# A Minibinder on a Methylophaga Homeodomain Protein

The surface this binder covers belongs to a homeodomain phBC6A51-type domain-containing protein from Methylophaga sp. Several target helices present nonpolar side chains among charged and polar ones, and an acid-rich stretch near the C-terminus extends the site. The 63-residue minibinder meets this surface with two helices joined by a loop.

Target sequence: MEKASSLRFSPKQRLAAQLLADGVSQSKASQHSEIRVTKQTLNRWSHDPDFQDLVEELRTDLSQQAIEILEKGQRQAAKTVVDAAMGRLDGDKKVLGARLKAALYILDFLKVKKLPSRKSDPSAPQRDVDKLTDDEVDELMED

Starting binder: MKKSKEEVIEELRELKRKLRSKKEKIRKLGKFLPELTEEDEKILLSFARALFQRKFDRILASQ

Predicted structure:
């Protein structure tokens, strides 16, 4: 797979694009130990159309990997359900119930087959500076 | 701009709760579907975060 757009960016920029594609906020990505740039610098990168294309490519890769994992899980979950119905799955009813819940969760997750395109949204959040600061948003988004 | 700062904060908190719940469910998948590896779990956690980050950004843009 040719990644010509990734050759135009520094190692810091390529790492930042990967973090943004993985759903890390711009504030946290800018503070990453191997990046360490200002929020203003990262915001400038995120408005560069070529950088946006890199992030979108990485998001597409993430989506494809996640879908493949979920489809693998779906097959295993379907086998588990059939085995339980056929009396082939021994064990505590609570364990069987938990396995069926996991199977149903995989099917619900599969409703999302592709990450939404970022081209219809700004790469950087467009905040009303009179309402929430970057620090306030970061605090709310901490895991 | 009809939403107050307090309304935006509450919407973001609700999305954060939903993301936390989804991450907990993903982390439990390995116990019940052991064919999923730790790397698979990491990928699913990243995917879940990416899904919710777009929703967070839409709420922030709407204030």
């Amino acid at each position: 797979m040719e990644k010509a757009s990734s050759l135009r960016f520094s190692p810091k920029q390529r790492l930042a694009a990967q973090l943004l594609a993985d759903g890390v906020s711009q504030s946290k990505a800018s503070q990453h130990s191997e990046i360490r740039v200002t929020k203003q610098t990262l915001n400038r990168w995120s408005h560069d159309p070529d950088f946006q294309d890199l992030v979108e490519e990485l998001r597409t890769d993430l989506s494809q990997q996640a879908i493949e994992i979920l489809e693998k899980g779906q097959r295993q979950a379907a086998k588990t359900v059939v085995d339980a119905a056929m009396g082939r799955l021994d064990g505590d009813k609570k364990v069987l119930g938990a396995r069926l819940k996991a199977a149903l969760y995989i099917l619900d997750f599969l409703k999302v087959k592709k990450l939404p395109s970022r081209k219809s949204d700004p790469s950087a959040p467009q905040r009303d500076v009179d309402k929430l600061t970057d620090d306030e948003v970061d605090e709310l988004m901490e895991d | 701009m009809k939403k107050s700062k307090e309304e935006v904060i509450e919407e973001l908190r609700e999305l954060k709760r939903k993301l936390r719940s989804k991450k907990e469910k993903i982390r439990k998948l390995g116990k019940f579907l052991p064919e999923l590896t730790e790397e698979d779990e990491k990928i699913l956690l990243s995917f879940a975060r990416a899904l919710f980050q777009r929703k967070f950004d839409r709420i922030l843009a709407s204030q």

All structures and effects on binding described here are computed, not measured. Each step alters the current lead, the best design so far, which at first is the starting binder.

## 1. Lys22Gly + Leu44Ile + Arg49Phe

In the binder's first helix, Lys22 hydrogen-bonds to target Tyr105 and rests against Phe109. In its second, Leu44 covers target Ala66, Ile69 and Leu70, while Arg49 touches target Gly23 and bonds to the Asp22 backbone.

Relative to the current lead, these changes sharply lower predicted affinity and are dropped. No reliable bound arrangement emerges. Lost hydrogen bonds or altered packing could be responsible, but their effects cannot be separated.

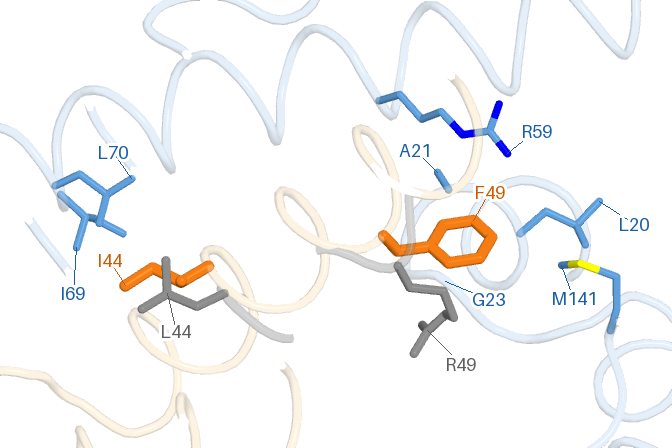
Leu44Ile and Arg49Phe, with old side chains gray, new ones orange, and target residues, including Gly23, Ile69 and Leu70, blue. Throughout, dashed lines are the polar contacts of just the one model drawn; the text goes by what most predictions agree on, which may be fewer bonds.

## 2. Phe47Tyr + Asp57Asn + Leu60Tyr

All three lie in the second helix. Binder Phe47 sits among target Leu62, Ser63, Ala66, Phe109 and Leu115; binder Asp57 has no stable partner, and Leu60 touches target Val137.

With these changes, the modelled association seems to deteriorate, and the lead stands. Tyr47, Asn57 and Tyr60 bond to the target backbone at Lys113, Pro122 and Leu132, respectively, but Tyr47 leaves target Leu62 and Phe109. The new bonds may not repay the lost nonpolar packing.

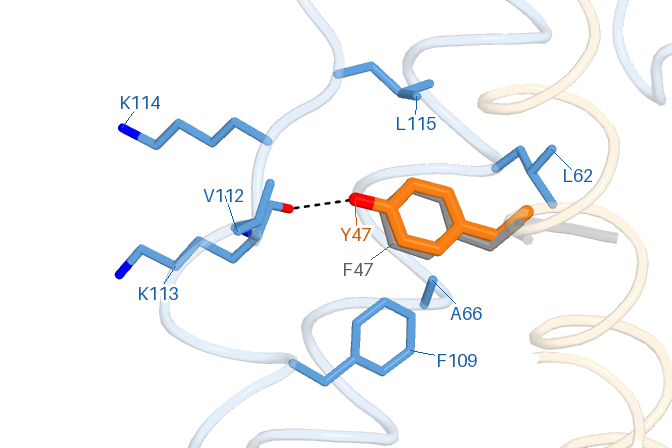
Phe47Tyr with target Leu62, Ala66, Phe109, Lys113 and Leu115.

## 3. Leu29Ala

Leu29, in the binder's first helix, lies against target Ala102 and Ile106.

If it becomes alanine, the complex is predicted to form about as readily, so leucine stays. Ala29 still reaches target Ile106, and binder Leu33 picks up the Ala102 contact, which may compensate for the smaller side chain.

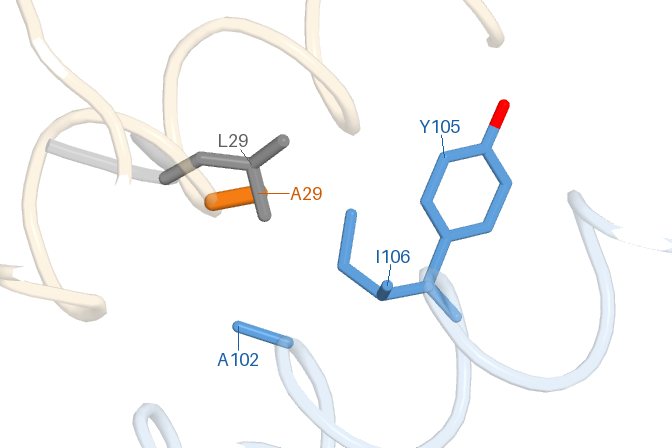
Leu29Ala with target Ala102, Tyr105 and Ile106.

## 4. Met1Phe + Lys25Phe + Phe47Arg

The binder's terminal Met1 makes no lasting contact, first-helix Lys25 leans on target Tyr105, and binder Phe47 occupies the patch around target Leu62 and Ala66.

This combination seems highly unfavorable to predicted binding and is discarded, with no dependable placement on the target. A charge in Phe47's largely nonpolar site is a plausible cause, though it is not tested alone.

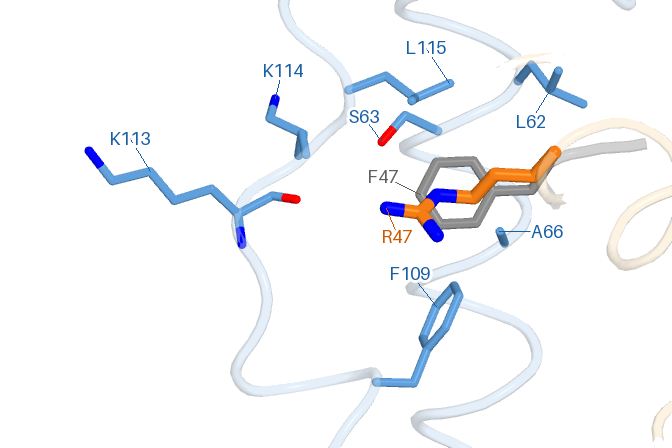
Phe47Arg with target Leu62, Ser63, Ala66, Phe109 and Leu115.

## 5. Ser46Arg

Ser46, in the binder's second helix, touches target Asp22 and Leu62.

With Ser46Arg in place, predicted binding is stronger than for the current lead, and the change is carried forward. Arg46 keeps both contacts and adds a salt bridge to Asp22, while binder Ala50 gains a backbone hydrogen bond to that same residue. Arginine probably suits this mixed site because its hydrocarbon stem can lie against leucine while its charged tip pairs with aspartate.

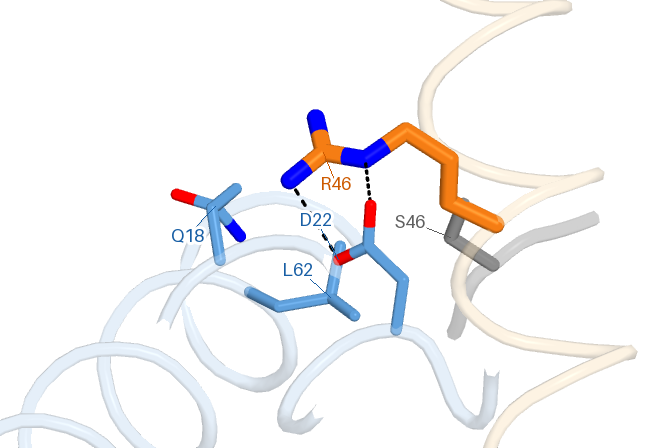
Ser46Arg with target Gln18, Asp22 and Leu62.

## 6. Lys28Arg + Asp40Ile + Lys55Thr

Binder Asp40, early in the second helix, touches target Ile69 and forms a salt bridge with Lys72. Binder Lys28 and Lys55, one in each helix, have no consistent partners.

Against the current lead, the trio greatly lowers computed affinity and is rejected. The bound geometry is uncertain. Isoleucine cannot keep the salt bridge, which may matter, although the other changes could also contribute.

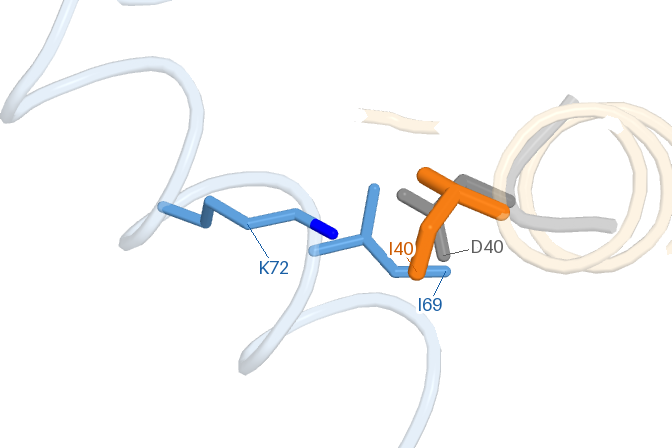
Asp40Ile, laid onto the earlier design's pose, with target Ile69 and Lys72.

## 7. Glu35Asp + Arg46Asp + Phe47Leu

Glu35, in the binder's loop, makes backbone hydrogen bonds with target Lys72 and Gln76. Binder Arg46 pairs with target Asp22, and Phe47 now contacts target Ser63, Ala66, Val112 and Leu115.

With these changes, predicted association seems to deteriorate severely, leaving the lead as it is. No trustworthy complex is obtained. Asp46 would set a negative charge beside target Asp22, so repulsion may be part of the explanation.

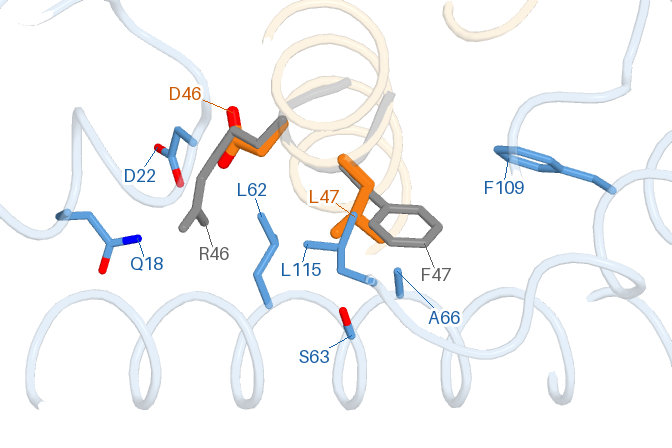
Phe47Leu and Arg46Asp, laid onto the earlier design's pose, with target Asp22, Leu62, Ala66 and Leu115.

## 8. Leu36Lys

From the binder's loop, Leu36 only grazes target Ile69, Lys72 and Gly73.

If it becomes lysine, the complex is expected to form less readily, so leucine remains. Lys36 finds no stable partner, and the salt bridge from binder Asp40 to target Lys72 disappears, as does the contact of binder Leu33 with target Gln76. A positive charge near Lys72 may unsettle the loop and its neighbors.

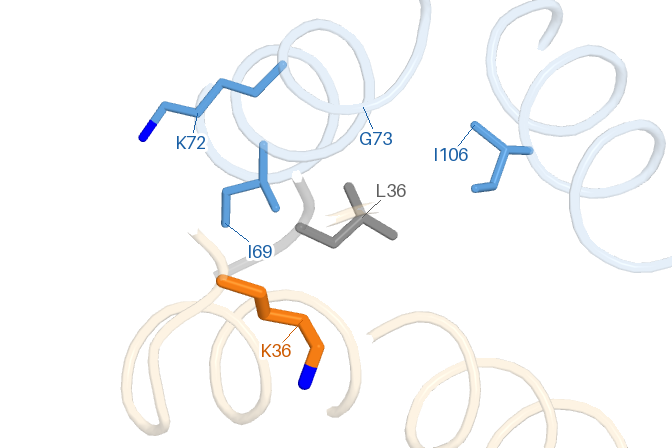
Leu36Lys with target Ile69, Lys72, Gly73 and Ile106.

## 9. Lys25Gly

In the current lead, first-helix Lys25 has no persistent target contact.

Glycine here seems inconsequential for predicted binding and is not adopted. Gly25 merely brushes target Tyr105, and the lysine side chain apparently contributes little.

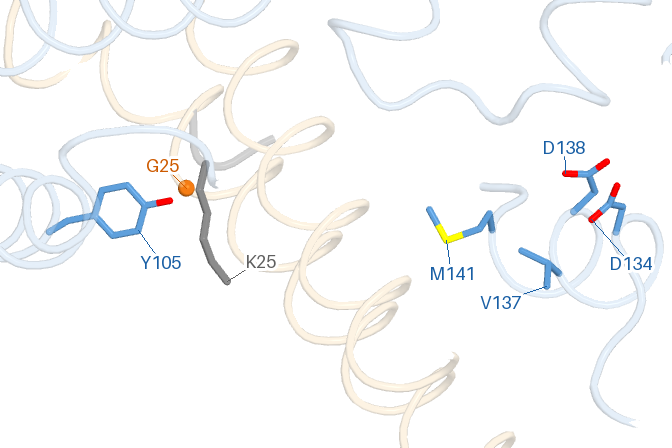
Lys25Gly with target Tyr105, Val137 and Met141.

## 10. Leu29Lys

Binder Leu29, a helical turn further on, rests on target Ile106.

With Leu29Lys in place, computed binding is far weaker than for the current lead, and the change is dropped. The binder cannot be placed reliably. Since alanine is tolerated in step 3, the likely problem is a charge against a nonpolar surface, more than the loss of leucine's bulk.

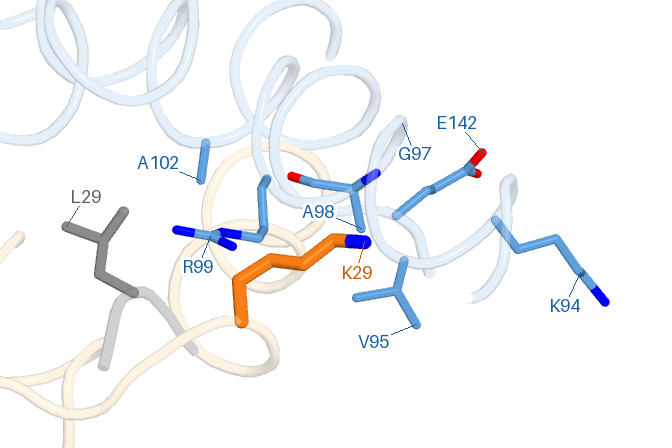
Leu29Lys, laid onto the earlier design's pose, with target Ala98, Arg99 and Ala102.

## 11. Leu29Ile + Phe47Leu + Ala50Asp

Binder Leu29 touches target Ile106, and Phe47 covers the patch around target Ala66. Second-helix Ala50 contacts target Asp22 and Leu115, sharing a backbone hydrogen bond with the former.

With the current lead as baseline, this set lowers predicted affinity steeply and is discarded. Ile29 reaches target Ala102, Tyr105 and Ile106; Leu47 meets target Leu62, Ala66 and Leu110; Asp50 forms a salt bridge with target Arg59. However, binder positions 47, 50 and 51 all lose target Leu115. Disrupted second-helix packing may outweigh the gains.

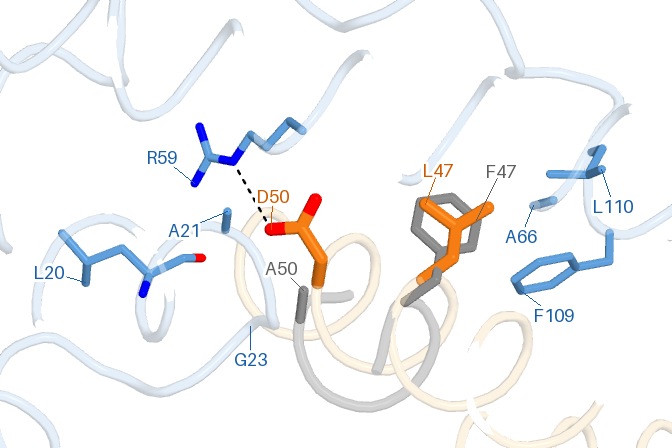
Ala50Asp and Phe47Leu with target Ala21, Arg59, Ala66 and Leu110.

## 12. Lys25Glu

This change reverses the charge of binder Lys25, which lacks a regular partner.

With Lys25Glu, the modelled association seems to hold, and the lead is unchanged. Glu25 touches and hydrogen-bonds to target Tyr105, perhaps gaining little because the bond replaces others with water.

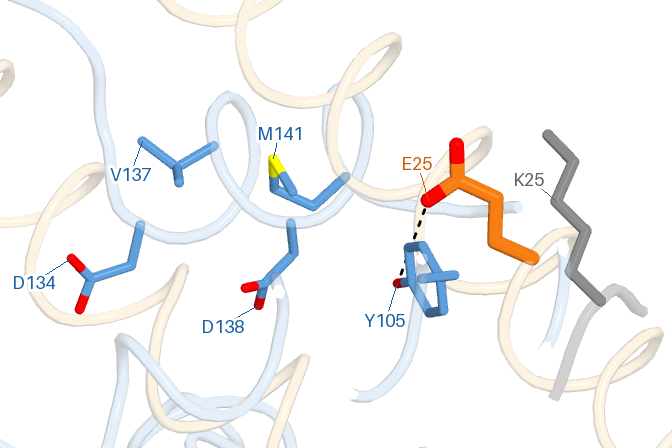
Lys25Glu with target Tyr105, Asp134 and Asp138.

## 13. Lys25Tyr

An aromatic ring now replaces the same unengaged binder lysine.

If the binder takes Lys25Tyr, its complex is predicted to form about as readily, so lysine stays. Tyr25 lies against target Lys101 and Tyr105. The similar results for glycine, glutamate and tyrosine suggest that contacts from this position carry little weight.

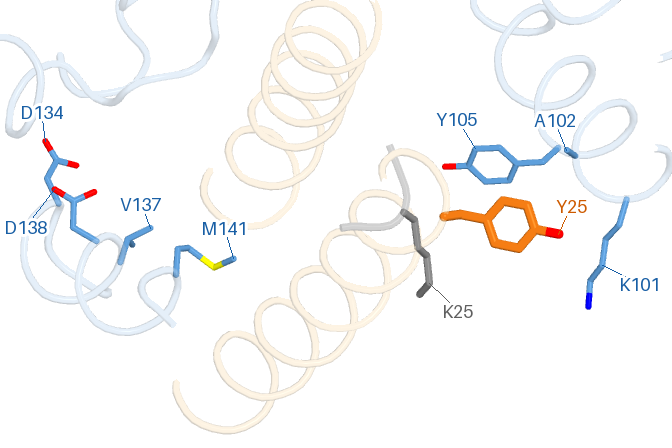
Lys25Tyr with target Lys101, Ala102 and Tyr105.

## 14. Leu33Met

Leu33, in the binder's loop, contacts target Gln76, Ala102 and Ile106.

Placed in the current lead, methionine seems to make little difference to computed binding and is not kept. Met33 retains target Gln76 and Ala102 but loses Ile106. One flexible nonpolar chain probably stands in adequately for another of similar size.

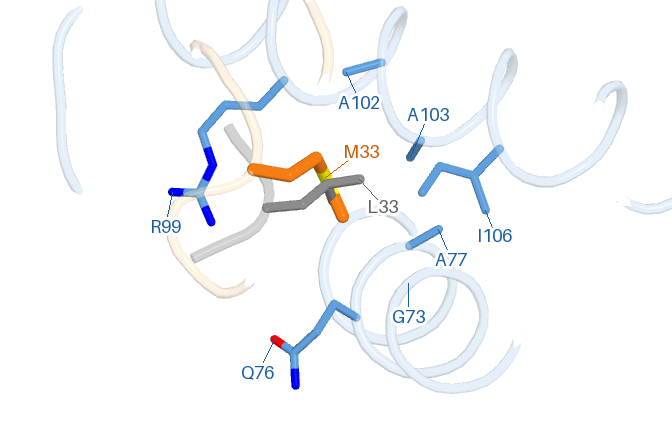
Leu33Met with target Gln76, Ala102 and Ile106.

## 15. Lys28Ser

Lys28, in the binder's first helix, has no settled contact with the target.

With Lys28Ser in place, predicted binding is about the same as for the current lead, which stands. Serine also finds no partner, consistent with a peripheral position.

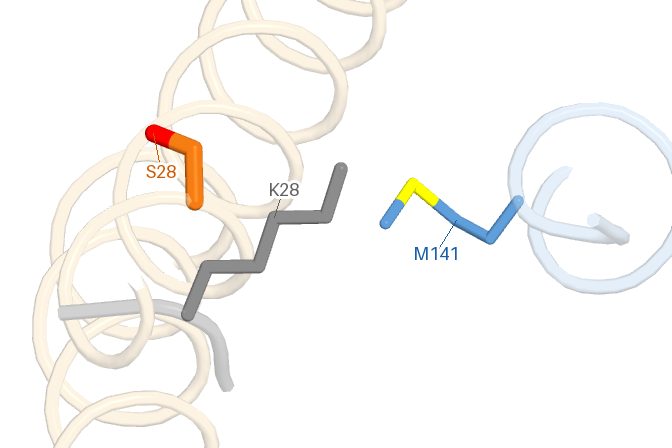
Lys28Ser with target Met141.

## 16. Leu29Ile + Leu33Phe + Ala50Ser

Binder Leu29 and Leu33 share target Ile106, with Leu33 also touching target Gln76 and Ala102. Binder Ala50 lies against target Asp22 and Leu115.

Relative to the current lead, the combination raises predicted affinity, and all three changes are carried forward. Ile29 contacts target Ala102, Tyr105, Ile106 and Phe109, while Phe33 spreads across target Gln76, Ala77, Arg99, Ala103 and Ile106. Ser50 stays against target Asp22 and bonds to the Ala21 backbone.

Fuller packing and a small hydrogen-bond donor may both help, but no single change can be credited. Ile29 also appears in step 11, so it does not ensure a gain.

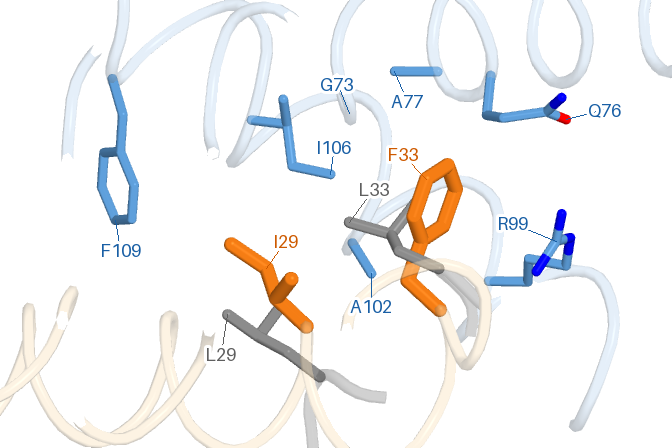
Leu33Phe and Leu29Ile with target Gln76, Ala77, Arg99, Ala102, Ile106 and Phe109.

## 17. Lys5Arg

Near the start of the binder's first helix, Lys5 rests on target Leu132 and forms a salt bridge with Glu136.

With Lys5Arg, the modelled association seems to improve, and the change is kept. Arg5 preserves both interactions and adds a hydrogen bond to the backbone of target Lys131. Binder Lys16 and Arg49 also gain bonds to the target backbone, at Glu139 and Met141. Arginine's broad, multi-donor tip may hold the target's C-terminal stretch more securely.

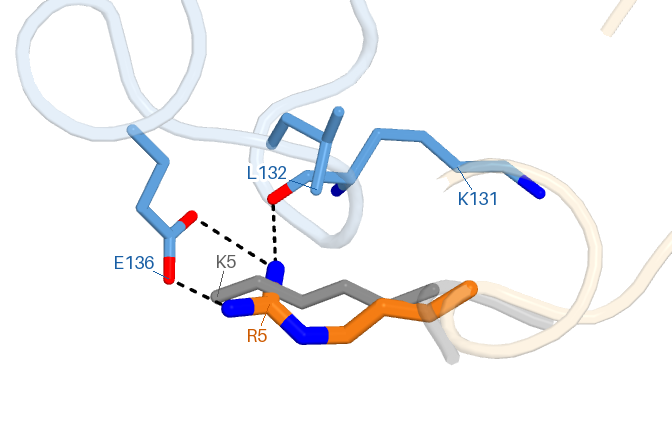
Lys5Arg with target Lys131, Leu132 and Glu136.

## What the target asks of a binder

The best design carries Lys5Arg + Leu29Ile + Leu33Phe + Ser46Arg + Ala50Ser. It is predicted to bind far better than the starting binder, with a confidently modelled interface.

Final binder: MKKSREEVIEELRELKRKLRSKKEKIRKIGKFFPELTEEDEKILLRFARSLFQRKFDRILASQ

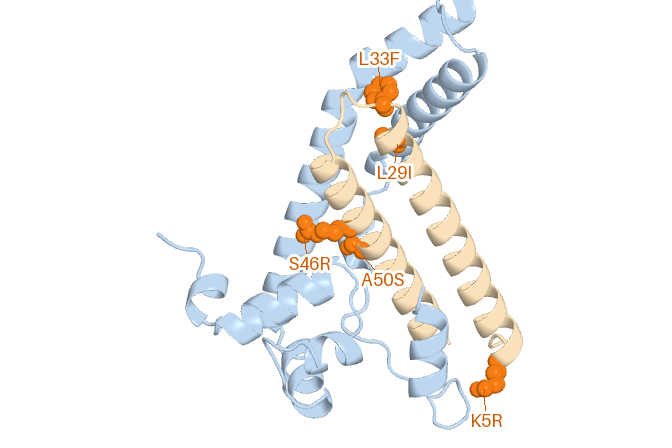
The whole final complex, with the target pale blue, the binder pale orange, and side chains that differ from the start as orange spheres.

The predictions favor a nonpolar center. Binder Ile29 and Phe33 cover the region around target Ile106, while binder Leu44 and Phe47 cover the helix bearing target Ala66. Every replacement of Phe47 accompanies weaker predicted binding, though always alongside other changes.

Around this center, they favor complementary polar groups: arginine at binder position 46 for target Asp22, and at position 5 for target Glu136 and the nearby backbone. Each is supported by a change made alone. Aspartate at binder position 40, facing target Lys72, and a small neutral residue at position 50 have less direct support.

Binder position 25 tolerates varied chemistry, and position 28 accepts serine. The predictions most clearly disfavor lysine at binder positions 29 and 36, where nonpolar side chains fare better. More tentatively, they argue against a charge at position 47 and acidic residues at 46 or 50, even when a new salt bridge can form.